A tryptophan in one of the target's loops marked this binding site, along with a nearby tyrosine and a helical stretch rich in histidine. The target was a DUF982 domain-containing protein from Phyllobacteriaceae, and the binder was a nanobody, numbered here sequentially along its chain. All structures and binding effects described were computed, and none was measured.

Target sequence: MPLKPRQPATAPERIVAVAVRFKGLTVTLPAPARHGDVLHPLHDFTGCVLGGEDQGFLTSTGRFVDRKHAVDIARAAGQIETPRWPPDLYSEDLW

Starting nanobody: QVQLVESGGGLVQPGRSLRLSCAASGYVLGFFMVAWYRQAPGKQRELVASIATSGRTNYADSVKGRFTISRDNGKNTVYLQMNSLKPEDTAVYYCNVIDTGYWGQGTQVTVSS

At the start, the binder's CDR1 lay along the target's helical stretch, with Tyr27 against His40, Phe31 against Leu39, His43 and Val49, and Phe32 against Gly36 and Leu39. Binder Met33 and Ile98 rested on the target's Trp85 and Tyr90, and Ser50 hydrogen-bonded to that tryptophan. In CDR3, Asp99 formed a salt bridge with target Arg67 amid a web of hydrogen bonds. Each mutant was built on and compared with the best design so far, called the baseline.

## Mutant 1: V28F+G30S

Variant V28F+G30S behaved in the predictions as an improved binder. In CDR1, Val28 had only grazed the target's His40 and His43, whereas Phe28 settled against His43. Position 30 made no lasting contact as glycine or serine. The larger side chain at 28 was the likelier cause, though the swaps were not separated. Both entered the baseline.

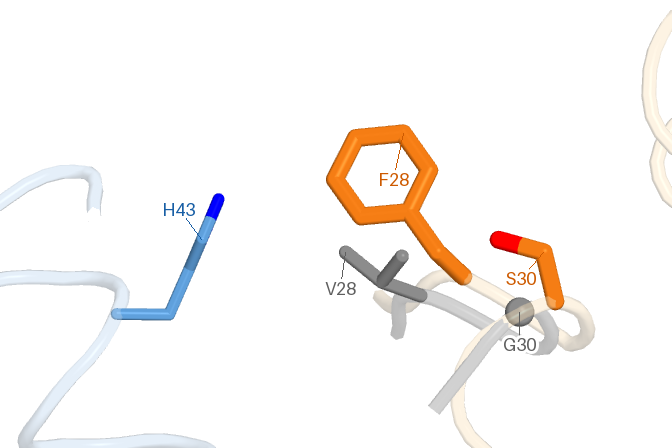
V28F+G30S near target His43, with old side chains in gray, new ones in orange and target residues in blue. The close-ups each come from a single predicted structure, whose polar contacts are dashed; the description keeps to bonds found in a majority of the models.

## Mutant 2: T100I+Y102T

Predicted binding strength for T100I+Y102T seemed far lower than for the baseline. Ile100 in CDR3 skimmed the target's Arg34, Gly36 and Glu92 just as threonine had, while Thr102 gave up the tyrosine's light touch on His40. Elsewhere, binder Ser50 lost its hydrogen bond to Trp85. A hydrophobic side chain may have suited those charged neighbours poorly, but the contacts did not fully explain so large a drop.

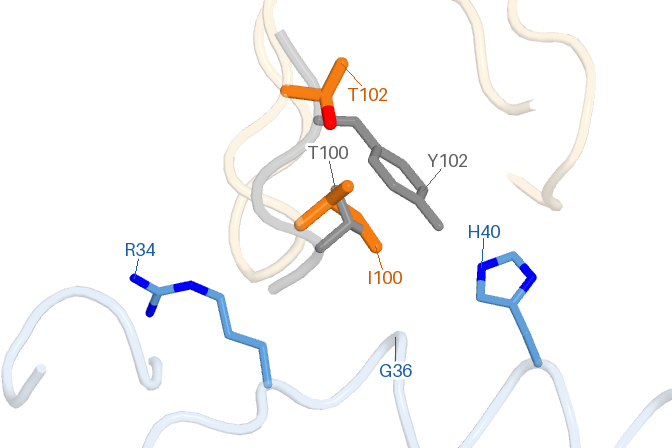
T100I+Y102T with target Arg34, Gly36 and His40.

## Mutant 3: F32N+I98V

The computed outcome of F32N+I98V for engagement of the target was a loss. Phe32 had covered the target's Gly36 and Leu39, and Asn32 held no lasting contact. Val98 kept Trp85 and Tyr90 but no longer reached Glu92. Glycine leaves an open patch on a helix that a flat ring can cover, so removing the ring probably cost more.

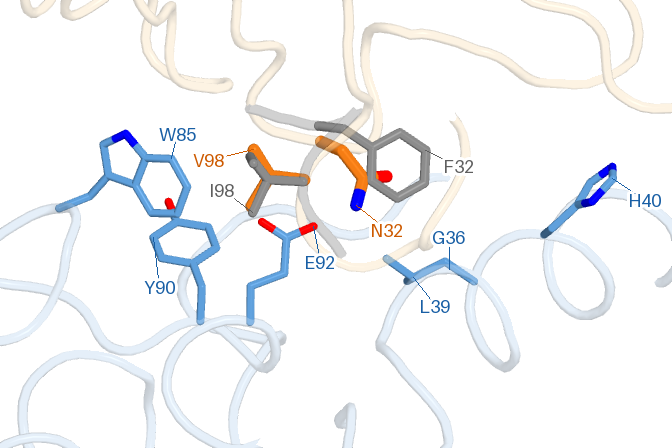
F32N+I98V with target Gly36, Leu39, His40, Trp85, Tyr90 and Glu92.

## Mutant 4: S50F+D99W

Variant S50F+D99W was modelled as a severely compromised binder, with no reliable placement on the target. Ser50 in CDR2 had hydrogen-bonded to target Trp85. Asp99 had paired with Arg67 and hydrogen-bonded to His35 and Ser91, while its backbone bonded to His35, Gly36 and Glu92. Bulky aromatics could plausibly have crowded either spot, and tryptophan offered arginine no countercharge.

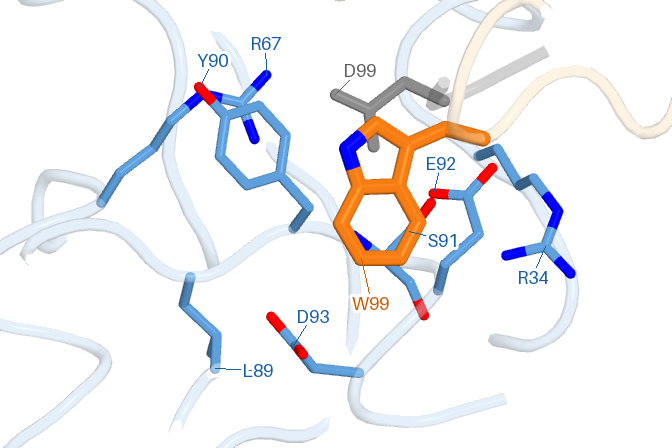
D99W laid onto the baseline's pose, among target residues including Arg67, Tyr90, Ser91 and Glu92.

## Mutant 5: L29F+G101P

Computed binding for L29F+G101P fell far below the baseline, and no dependable pose emerged. Leu29 in CDR1 had made no lasting contact, and Gly101 in CDR3 had only brushed the target's Arg34 and Glu92. Proline restricts the backbone and removes its amide hydrogen, so it may have distorted the loop carrying Asp99. This mutant alone could not assign the blame.

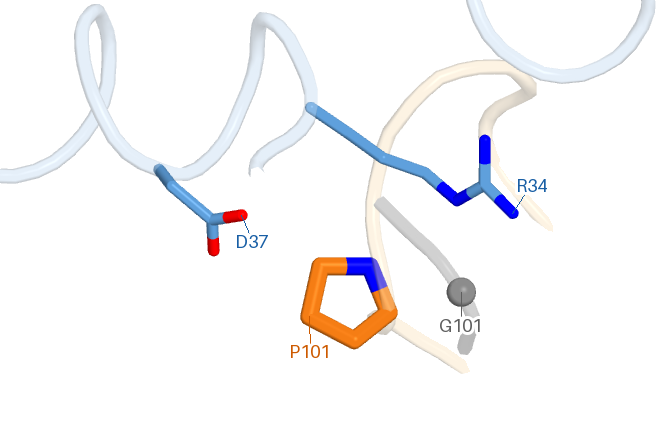
G101P beside target Arg34 and Asp37.

## Mutant 6: F32L+S50T+D99L

For engagement of the target, F32L+S50T+D99L brought a large predicted loss. No trustworthy pose remained to show what became of Phe32's contact with Gly36 and Leu39 or Ser50's bond to Trp85. Those swaps were fairly conservative, whereas leucine at 99 kept roughly aspartate's shape without its charge or side-chain hydrogen bonding. That made D99L the leading suspect.

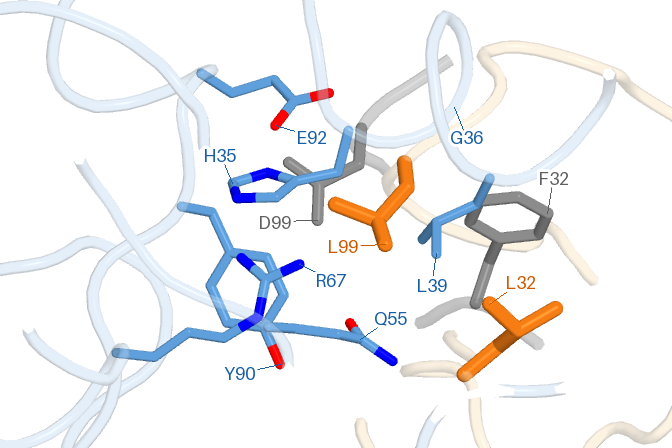
F32L and D99L among target residues including His35, Gly36, Leu39 and Arg67.

## Mutant 7: R56S+I98V

Variant R56S+I98V behaved computationally as a binder about equivalent to the baseline, which was retained. Arg56 in CDR2 had formed a salt bridge with target Asp88 in the starting design, but in the baseline it merely skirted Pro87 and Asp88. Ser56 made no lasting contact, and Val98 still rested on Trp85 and Tyr90. Binder Phe32 lost Leu39 and Asp99 lost its bonds to Ser91, apparently at little net cost. The tolerance of valine here pointed further toward F32N as the trouble in mutant 3.

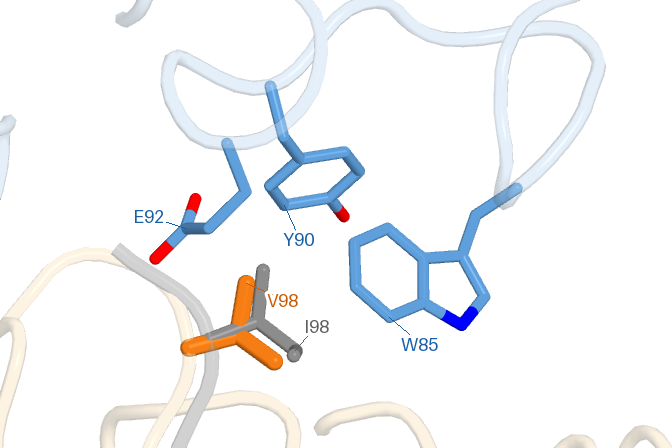
I98V with target Trp85, Tyr90 and Glu92.

## Mutant 8: F32S+S50N+V97T

Modelled binding strength for F32S+S50N+V97T seemed far below the baseline, and the binder found no convincing position. Serine removed the ring that had covered target Gly36 and Leu39, and asparagine altered the partner of Trp85. Val97 had only grazed Glu92. Asp99 was still present, so it evidently could not hold the interface by itself.

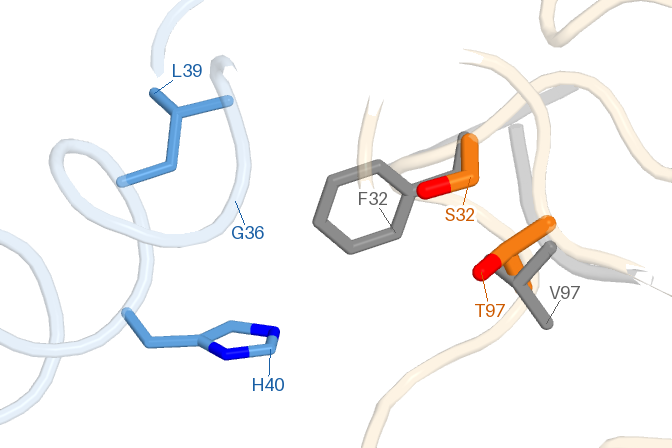
F32S and V97T laid onto the baseline's pose, with target Gly36, Leu39 and His40.

## Mutant 9: S50M+D99S

The predicted outcome of S50M+D99S was a large loss, with no credible docked structure. Methionine removed the hydroxyl that had bonded to target Trp85, and serine at 99 could not form a salt bridge with Arg67. Since a small residue at 99 had now failed alongside larger ones, lost charge offered a more consistent explanation than crowding. Position 50, however, had changed each time too.

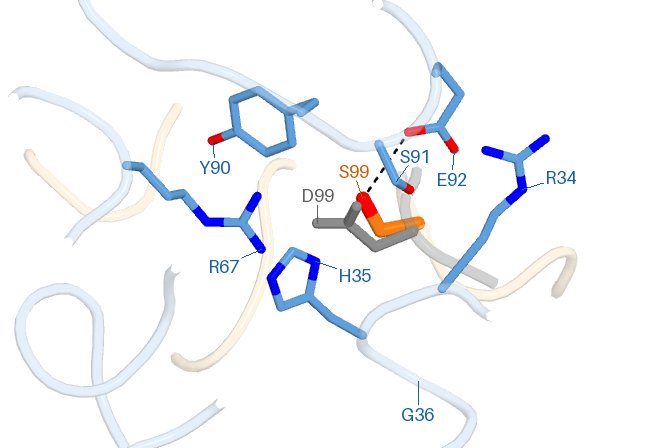
D99S among target residues including His35, Gly36, Arg67 and Ser91.

## Mutant 10: F32L+I98P+D99W

Variant F32L+I98P+D99W came out of the calculations as a badly compromised binder that could not be placed reliably. The swaps changed the cover over target Gly36 and Leu39, the contact with Trp85 and Tyr90, and the partner of Arg67 all at once. Proline may also have bent the base of CDR3. Keeping Ser50 was not enough to offset these changes.

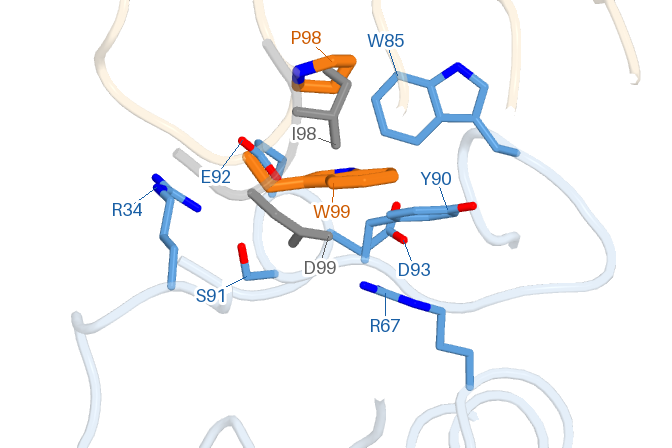
I98P and D99W laid onto the baseline's pose, with target residues including Arg67, Trp85, Tyr90 and Glu92.

## Mutant 11: N58V+Y102H

Expected binding strength for N58V+Y102H seemed level with the baseline, so neither swap was kept. Position 58 in CDR2 lightly touched target Trp85 as either asparagine or valine. His102 lost the tyrosine's faint contact with His40. Both positions appeared peripheral in this design, which shifted some suspicion for mutant 2 toward T100I.

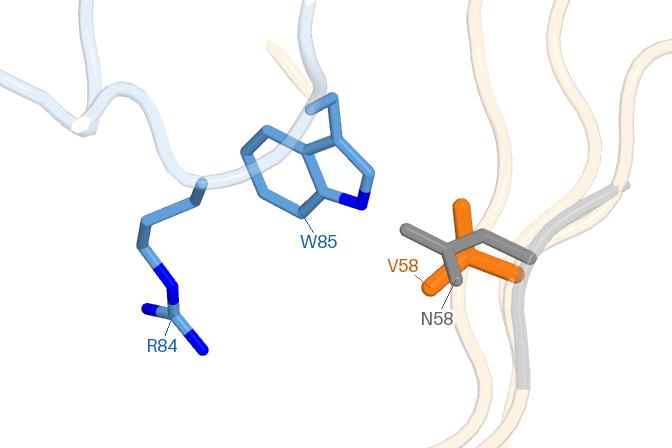
N58V near target Arg84 and Trp85.

## Mutant 12: R56Q+I98F

The modelled result of R56Q+I98F was a steep loss of engagement, leaving no reliable pose. Arg56 had been marginal near the target's Pro87 and Asp88, and serine had been tolerated there. Ile98 had fitted against Trp85, Tyr90 and Glu92. The likelier explanation was that phenylalanine was too large for a space suited to isoleucine or valine.

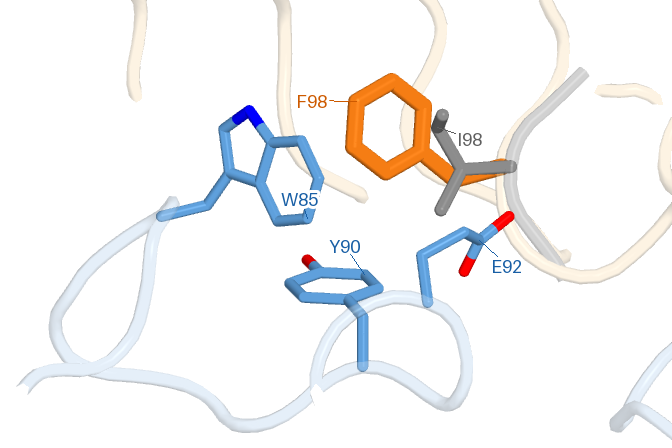
I98F with target Trp85, Tyr90 and Glu92.

## Mutant 13: Y27F+F28I

Variant Y27F+F28I was predicted to behave as an improved binder. Phe27 kept the tyrosine's contact with target His40, and Ile28 kept the phenylalanine's contact with His43, so position 28 did not need a ring. Elsewhere, binder Phe31 gained contact with Leu39 and Tyr102 hydrogen-bonded to His40. The slightly smaller side chains may have let the loops seat better along the helix. Both swaps joined the baseline.

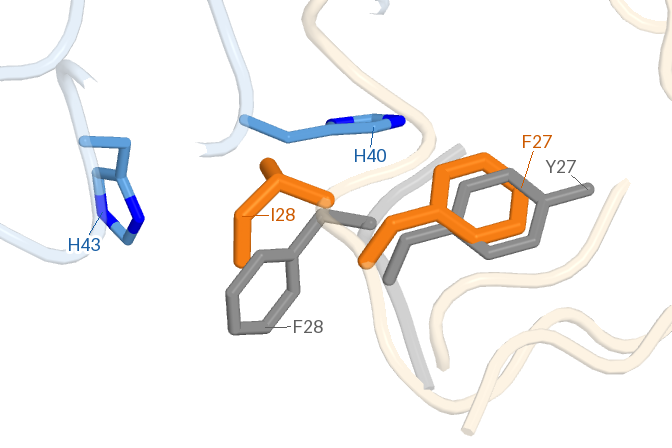
Y27F+F28I against target His40 and His43.

## Mutant 14: M33I+G101Y

Computed binding strength for M33I+G101Y seemed lower than for the new baseline. Ile33 still met the target's Trp85 and Tyr90, while Tyr101 reached beyond glycine to lie against Arg34 and hydrogen-bond to the backbone of Pro32. However, binder Ile28 lost His43, and Phe31 lost both Leu39 and its backbone bond to Gln55. Replacing flexible methionine with branched isoleucine may have shifted CDR1, though either swap could have contributed.

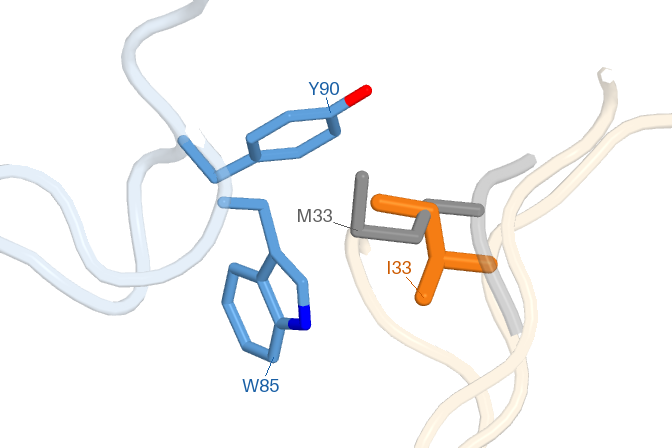
M33I against target Trp85 and Tyr90.

## Mutant 15: I98V+G101Y

The predicted outcome of I98V+G101Y was essentially no change, and the baseline stood. Val98 kept target Trp85 and Tyr90 and added Glu92. Tyr101 again lay against Arg34, hydrogen-bonding to the backbones of Pro32 and Trp95. In the binder's framework, Tyr37 bonded to Arg84 and Leu47 met Arg84 and Trp85, while Phe31 lost its bond to Gln55. The broader interface brought no clear gain, but the tolerance of Tyr101 made M33I the likelier fault in mutant 14.

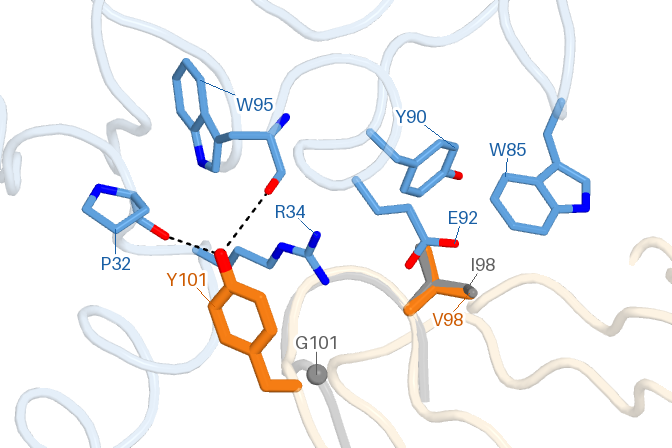
I98V+G101Y with target Pro32, Arg34, Trp85, Tyr90, Glu92 and Trp95.

## Mutant 16: R56D+T100Q

Variant R56D+T100Q behaved in the modelling as a heavily compromised binder. Asp56 lost arginine's slight contact with target Pro86 and Pro87, and may have been repelled by Asp88. Gln100 gained a hydrogen bond to the backbone of Gly36, but neighbouring Asp99 lost its backbone bonds to His35 and Gly36. Binder Ile28 and Phe31 picked up His40 as Phe32 left Leu39. The new contacts seemed poor compensation for the disturbed backbone pairing.

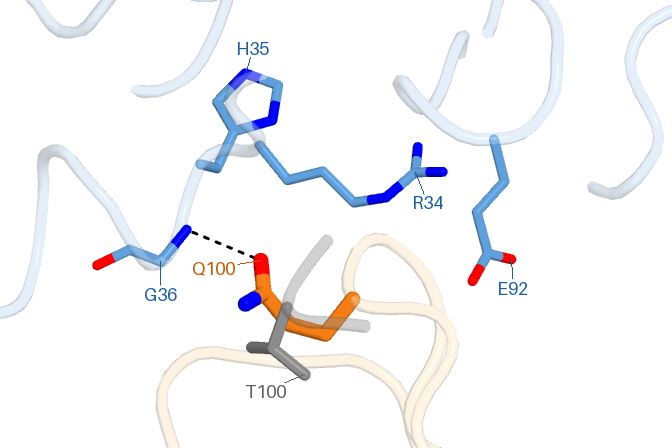
T100Q with target Arg34, His35, Gly36 and Glu92.

## Mutant 17: L29F+I98V+G101Y

Predicted binding strength for L29F+I98V+G101Y seemed higher than for the baseline, and all three swaps were carried forward. Val98 stayed on target Trp85 and Tyr90, and Tyr101 engaged Arg34 and the backbone of Pro32. Framework Tyr37 and Leu47 reached Arg84 and Trp85, respectively, while Phe27 lost His40 and Phe31 lost Leu39 and Gln55.

Only L29F distinguished this mutant from mutant 15, so it made the difference in this background. Yet neither leucine nor phenylalanine had a lasting target contact, suggesting an indirect effect, perhaps on the shape of CDR1. This also left proline as the probable problem in mutant 5.

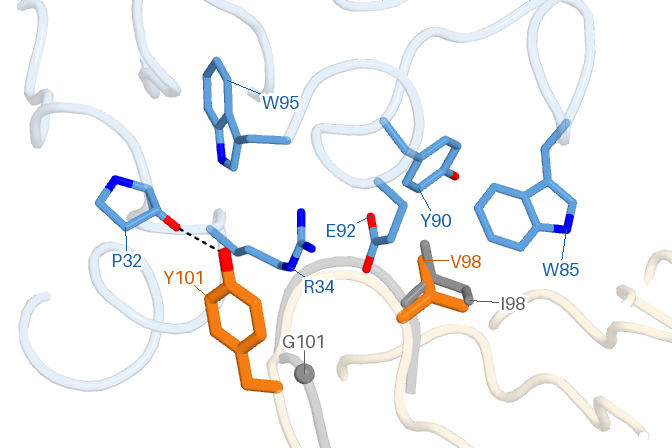
I98V and G101Y with target Pro32, Arg34, Trp85, Tyr90, Glu92 and Trp95.

## Mutant 18: F32N+D99T

The computed outcome of F32N+D99T was a large loss, with no dependable binding pose. Phe32 had by now been covering target Gly36 and His40, while Asp99 paired with Arg67 and contacted His35 and Tyr90. Removing the charge beside target Glu92 might have eased repulsion, but it also sacrificed the salt bridge. F32N had done less harm in mutant 3, on an earlier baseline, which suggested that D99T added to the damage.

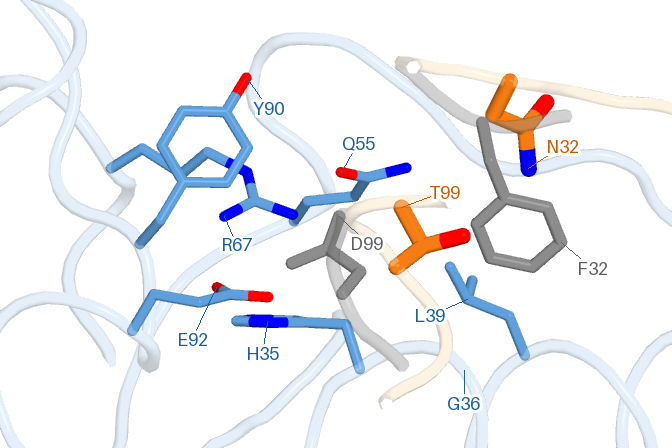
F32N+D99T laid onto the baseline's pose, among target residues including His35, Gly36, Leu39 and Arg67.

## What the predictions favored

Mutant 17 was the best design overall, carrying Y27F+V28I+L29F+G30S+I98V+G101Y relative to the start. It was predicted to bind far better than the starting nanobody, with a confidently modelled interface.

Final nanobody: QVQLVESGGGLVQPGRSLRLSCAASGFIFSFFMVAWYRQAPGKQRELVASIATSGRTNYADSVKGRFTISRDNGKNTVYLQMNSLKPEDTAVYYCNVVDTYYWGQGTQVTVSS

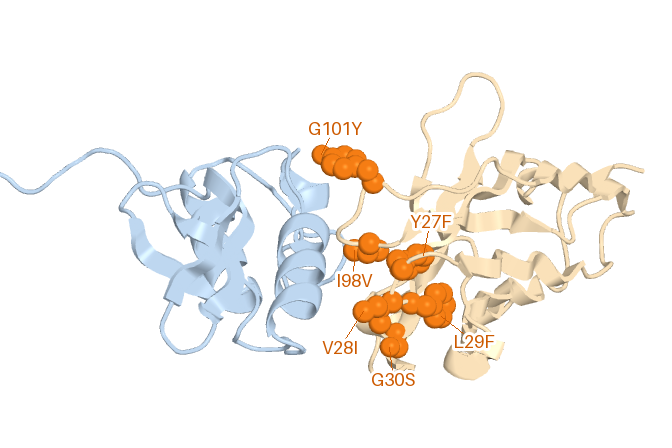
The whole final complex, with the target in pale blue, the binder in pale orange and side chains that differ from the start as orange spheres.

The predictions favored aspartate at binder position 99, paired with target Arg67 and bonded to His35, with its backbone held against Gly36. Along the target's helix, they favored hydrophobic cover: Phe32 over Gly36 and His40, Phe31 against His43 and Val49, and Ile28 against His43. The target's Trp85 and Tyr90 were best served by flexible Met33 and a compact aliphatic residue at 98, with the small hydroxyl of Ser50 bonding to the tryptophan. Tyr101 extended the interface to Arg34 and Pro32, but yielded a predicted gain only in company with Phe29 and Val98.

Every mutant that replaced Phe32, Ser50 or Asp99 fared worse, although none of those swaps was tested alone. With the same caution, the predictions argued against proline at 98 or 101, an aromatic at 98, isoleucine at 33, an acid at 56 and larger replacements for Thr100. They favored adding contacts at the rim only while the central aspartate and the packing on either side of it stayed in place.